# Reading a minibinder interface on PtsN

The target is PtsN, the PTS IIA-like nitrogen-regulatory protein of Pseudomonadota. Its site combines helical surfaces, strand residues and exposed loops.

Target sequence: MNRLAQILPKENIRISLKATSKKRVFEQASLIFESRCNIARSKIFNSLFSREKLGSTGLGNGIAIPHGRLEGLKKSVAVVLSLDVPIPFDAIDGKAVDLLIFLLVPTSSSKDHLEILAEVANMLSDNKFIDELRYSASTDQLYEGICSWVQTDSKIAD

Starting 64-residue minibinder: RLRRIIRDRRGGVFAYVIIRSRDTGELYLFVFIDREDLTDELRRELERFARRNGYRLVIILLDQ

All structures here are modeled, so every effect on binding is a prediction, not a measurement. Substitutions are always in the binder, and each design is compared with its parent, the best design so far.

## The binder's strands and termini

Q: Does I33M+I60Y+L61Q reduce predicted affinity for PtsN?

A: Yes, it reduces it. On strand 4, Y60 gains packing against target R51, T57 and L59, but Q61 loses the backbone hydrogen bond to target R51, which may outweigh that gain. M33 stays peripheral.

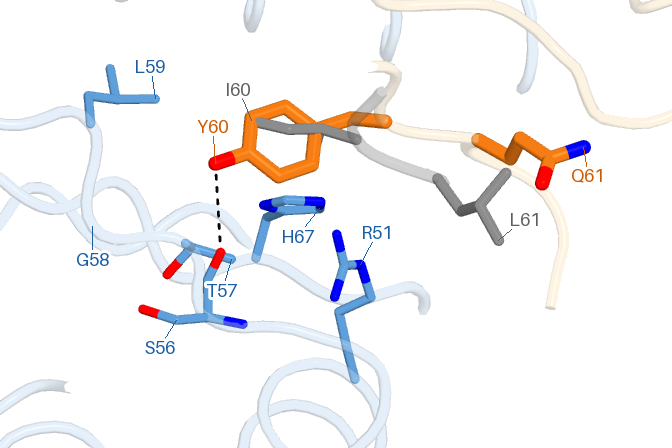
I60Y+L61Q near target R51, T57 and L59, with old side chains gray, new ones orange and target residues blue. Each close-up shows one of several predicted models, with close polar atoms joined by dashes; the text counts only contacts that most of the models share.

Q: Would swapping the parent for R3G+I19M+Q64P improve our hit?

A: No, the predicted change is lateral. On strand 2, M19 covers target L59 and S125 as isoleucine does. G3 gains a backbone hydrogen bond to target N122, while terminal P64 finds no lasting contact.

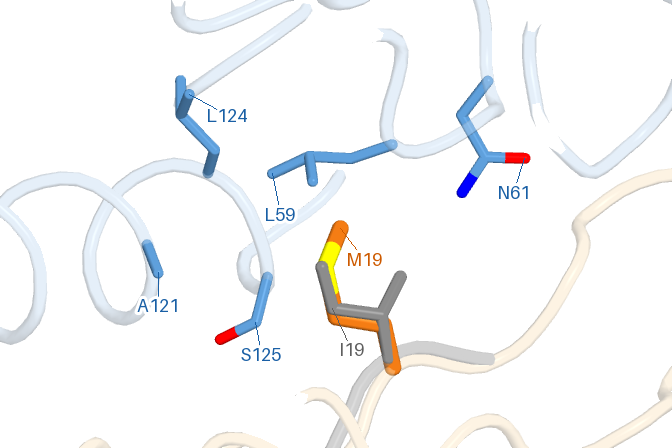
I19M beside target L59 and S125.

Q: Does R3G+S21D strengthen binding?

A: No, predicted binding gets weaker. S21 on strand 2 only grazes target N61. Aspartate forms a salt bridge with target K95 but sits near the like-charged target D93, a possible offsetting cost. G3 makes only glancing contacts.

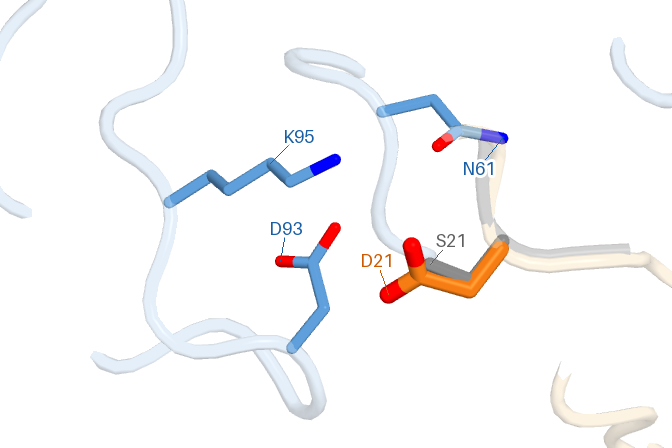
S21D with target N61, D93 and K95.

Q: Does I19M+F30H reduce affinity?

A: No, predicted affinity is about unchanged. On strand 3, H30 gives up phenylalanine's packing on target I92, keeps target L59 and hydrogen bonds to its backbone, apparently an even trade. M19 again preserves isoleucine's contacts.

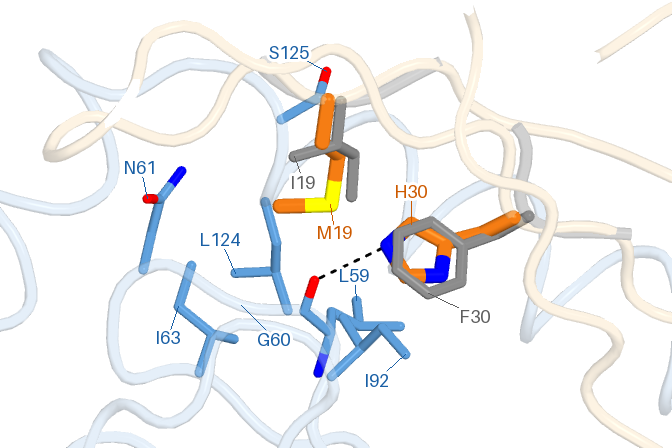
I19M+F30H near target L59, I92 and S125.

Q: Would adopting R1Q+L2N+R3G improve our hit?

A: Yes, it is a predicted improvement and becomes the parent. The old N-terminal residues have no consistent target contact, whereas N2 packs against target N122 and hydrogen bonds to target S125. A small amide suits these polar partners, though its effect is not isolated.

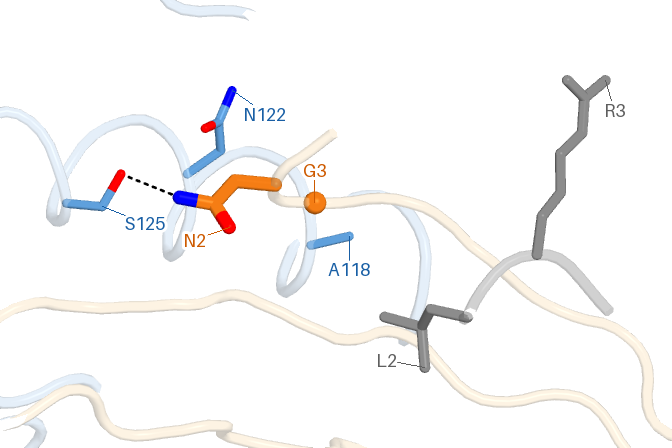
L2N+R3G near target A118, N122 and S125, with the old binder laid onto the new pose.

## The loops and neighboring strands

Q: Does F14S+R56Q+L62M strengthen binding?

A: No, predicted binding gets far weaker. Loop residue M62 extends leucine's contact with target L114 to target H67, H113 and L117, and the other two positions hardly engage PtsN. The contacts do not explain the loss; removing F14 might unsettle the binder's own fold.

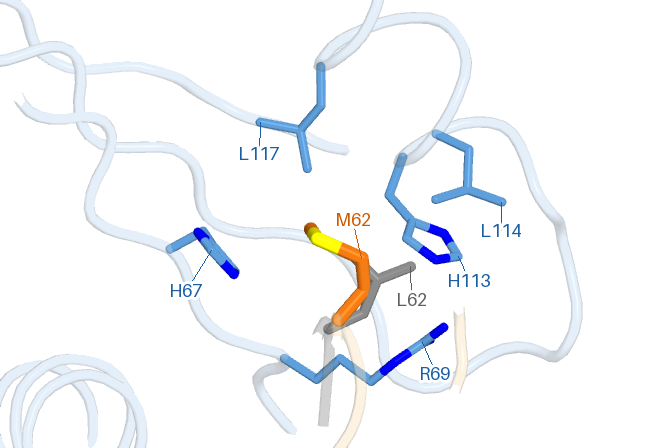
L62M among target H67, H113, L114 and L117.

Q: Does R20M+R22K+I60V reduce affinity?

A: Yes, the model predicts a reduction. Positions 20 and 22 keep their backbone hydrogen bonds to target N61, and V60 remains marginal. In the loop, however, the shorter K22 loses arginine's salt bridge to target D131 while staying near positive target R134, a plausible cause.

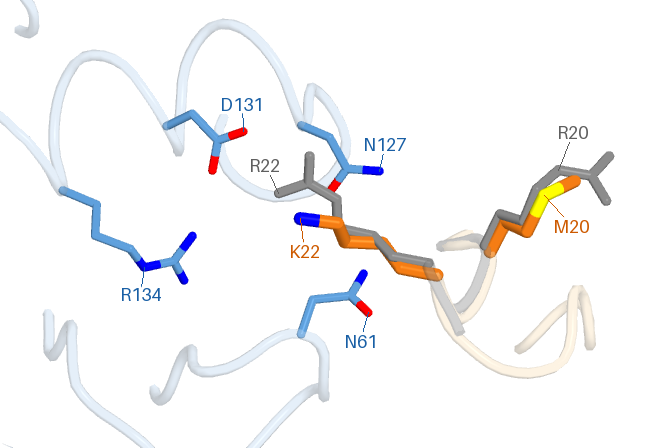
R20M+R22K near target N61, N127, D131 and R134.

Q: Would moving to I33Y+D63P+Q64M give a better hit?

A: No, it is a predicted setback. P63 rests against target R51 and H113, but cannot replace aspartate's salt bridge to target R69, which probably matters. M64 only brushes that arginine, and Y33 stays off the interface.

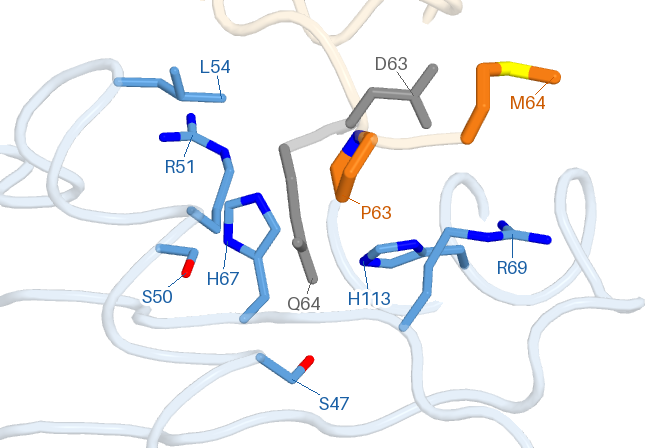
D63P+Q64M near target R51, R69 and H113.

Q: Does R22L+Y28R+L61E strengthen binding?

A: No, modeled binding weakens. On strand 3, R28 retains tyrosine's contact with target I92 and adds a salt bridge to target D93. But uncharged L22 cannot pair with target D131, and E61 loses backbone hydrogen bonds to target R51 and H67. Either loss could be responsible.

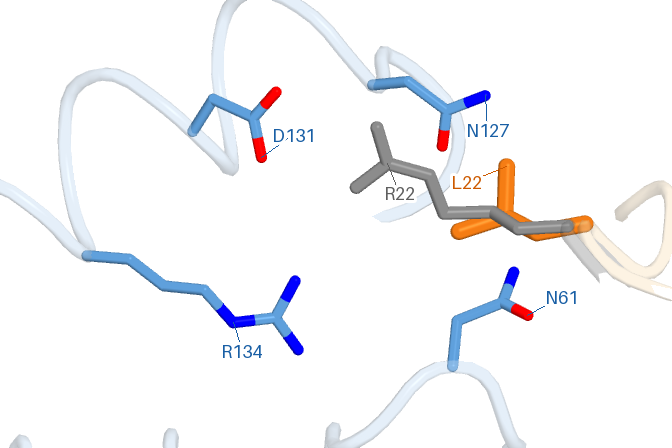
R22L with target N61, N127, D131 and R134.

Q: Does I5V+F30H+Q64P reduce affinity?

A: No, it raises predicted affinity, making this the parent. On strand 1, V5 contacts target L114 and E115, where isoleucine contacts target E115 and A118. H30 again bonds to the backbone of target L59. Replacing a loosely engaged glutamine, P64 now settles against target S50, R51 and L54. F30H and Q64P each appear in earlier neutral designs, so the gain may depend on V5 or on the combination.

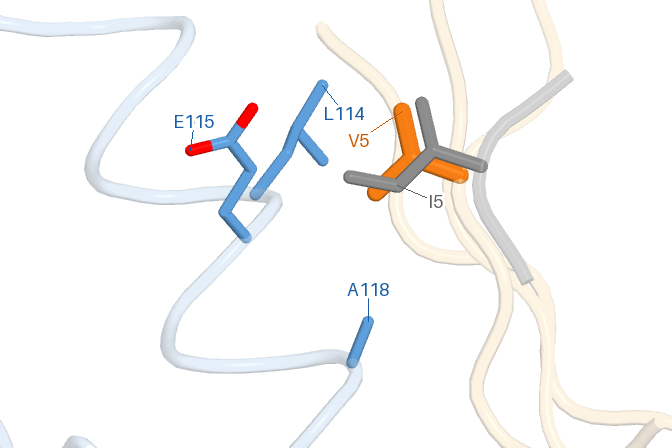
I5V beside target L114, E115 and A118.

Q: Would exchanging the parent for R20Y+I60S improve our hit?

A: No, it is predicted to be a lateral move. Y20 keeps the hydrogen bond to target N61, which uses the binder's backbone and so can survive a new side chain. Position 60 makes little contact either way. Nearby, the binder gains contacts with target D93 and loses some packing elsewhere.

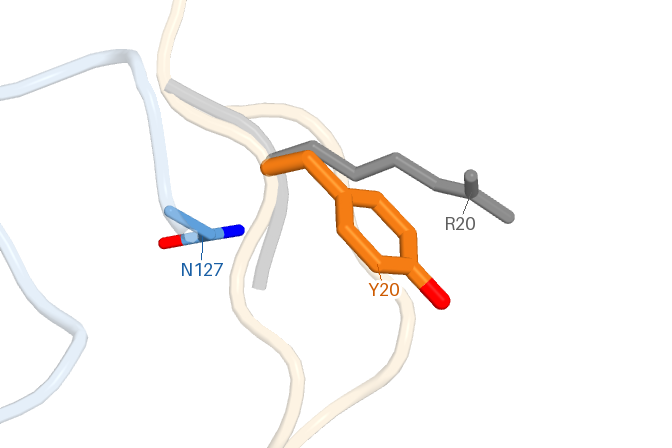
R20Y near target N127.

## The helix-facing surface and its rim

Q: Does A15H+R22H+F32I strengthen binding?

A: No, computed binding is far weaker. H22 hydrogen bonds to target N127 but loses the bridge to target D131. On strand 3, I32 shifts from phenylalanine's partners, target I65, L117 and A121, to target L114, L117 and A118. On strand 2, H15 adds a hydrogen bond to target E115, but its bulk may crowd the helix: binder V5 loses its packing there, and binder D34 its bridge to target R69.

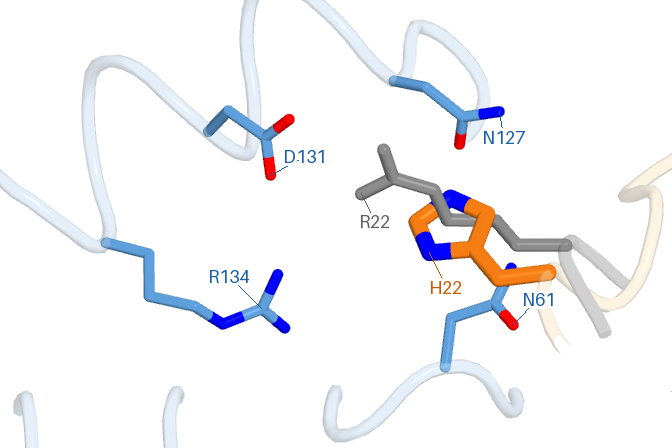
R22H with target N61, N127, D131 and R134.

Q: Does S21D+I33V+P64I reduce affinity?

A: Yes, predicted affinity falls. I64 abandons proline's seat on target S50, R51 and L54, and binder D63 loses its salt bridge to target R69, suggesting that proline positions the tail. D21 again sits between target K95 and D93, while V33 makes no lasting contact.

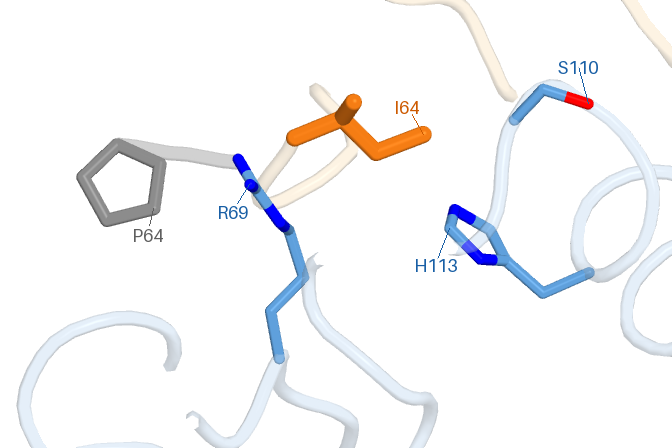
P64I near target R69, S110 and H113, with the old binder laid onto the new pose.

Q: Would switching to D23L+L62K improve our hit?

A: No, the prediction is about level. Loop residue L23 still touches target K95 but forfeits aspartate's salt bridge. K62 preserves packing on target H113 and L114 and hydrogen bonds to the backbone of target S110, though its charge approaches target R69. These effects may cancel.

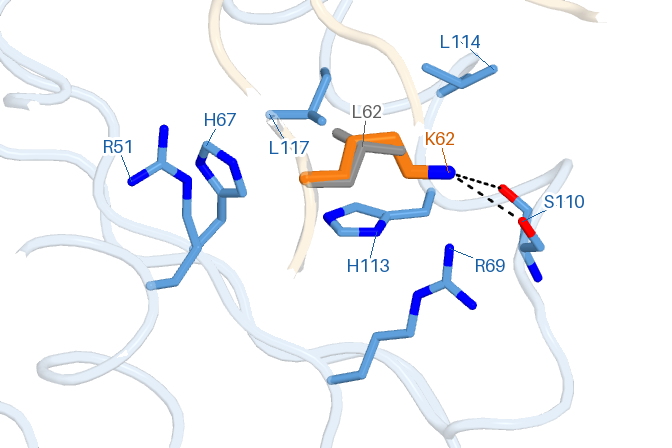
L62K near target R69, S110, H113 and L114.

Q: Does V5I+H30Y+L61Q strengthen binding?

A: No, predicted binding weakens sharply. Y30 keeps histidine's contacts with target L59, but I5 loses target L114. Q61 retains the backbone bond to target R51 yet loses leucine's packing on target L54, and binder P64 slips off target S50 and R51. Loosening at both ends may contribute.

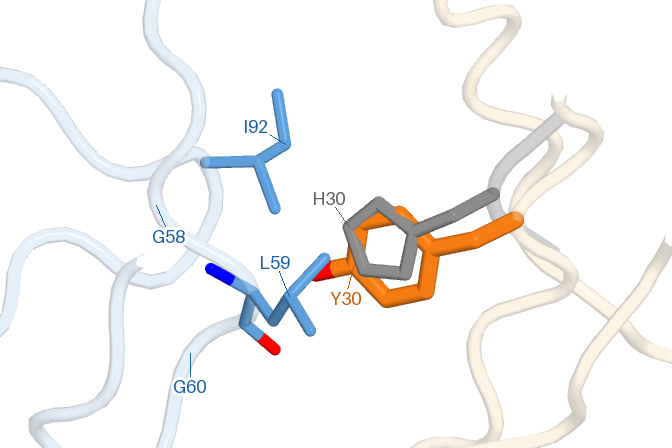
H30Y beside target G58, L59, G60 and I92.

Q: Does S21D+F32W reduce affinity?

A: No, predicted affinity rises, and both substitutions are kept. The larger W32 ring holds target L117 and A121 and trades target I65 for target L59 and H67, plausibly filling this largely nonpolar patch better. D21 repeats its mixed charge contacts. Since both earlier designs containing it fare worse, tryptophan is the likelier contributor, although it is never tested alone.

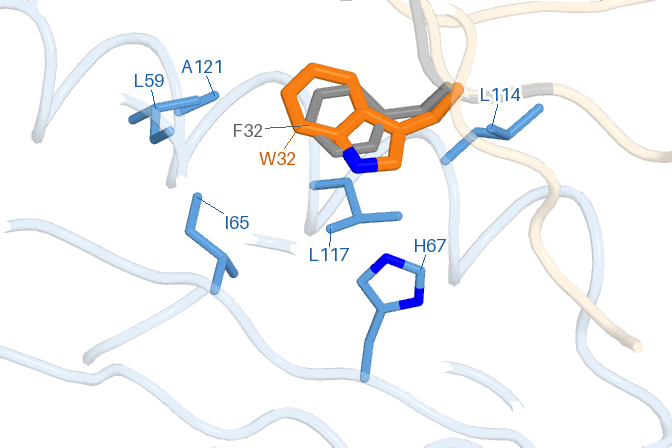
F32W among target L59, I65, H67, L117 and A121.

## What PtsN wants from a binder

The best design carries R1Q+L2N+R3G+I5V+S21D+F30H+F32W+Q64P and is predicted to bind far better than the start, with a confidently modeled interface.

Final sequence: QNGRVIRDRRGGVFAYVIIRDRDTGELYLHVWIDREDLTDELRRELERFARRNGYRLVIILLDP

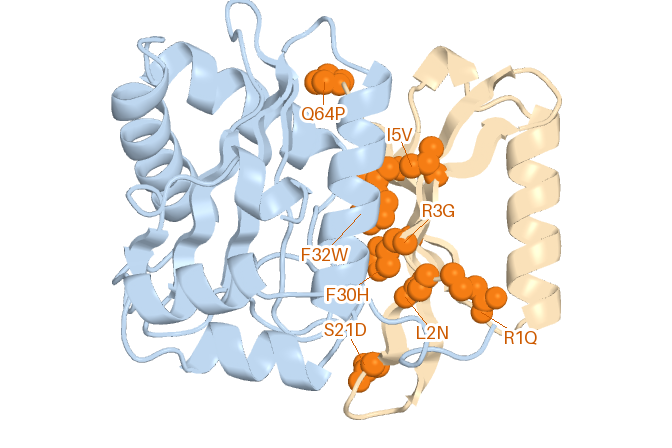
The final complex, with the target pale blue, the binder pale orange and side chains differing from the start as orange spheres.

The predictions favor a nonpolar center: a large aromatic at binder position 32, small V5, V13, A15 and V17 against the target helix spanning L114 to A121, and isoleucine or methionine at 19 over target L59. Binder Y28 and V58 cover target I92.

Around that center, they favor specific polar partners: binder N2 for target S125, H30 for the backbone of target L59, R22 for target D131, and acidic D34 and D63 for target R69. Binder L61 and P64 appear to seat the tail near target R51, while positions 20, 23 and 60 look more tolerant.

With the caution that substitutions always come in groups, the predictions argue against replacing binder R22, D63 or P64, putting a polar residue at 61, or combining bulk at 15 with a smaller residue at 32. Extra contacts alone do not guarantee a better design.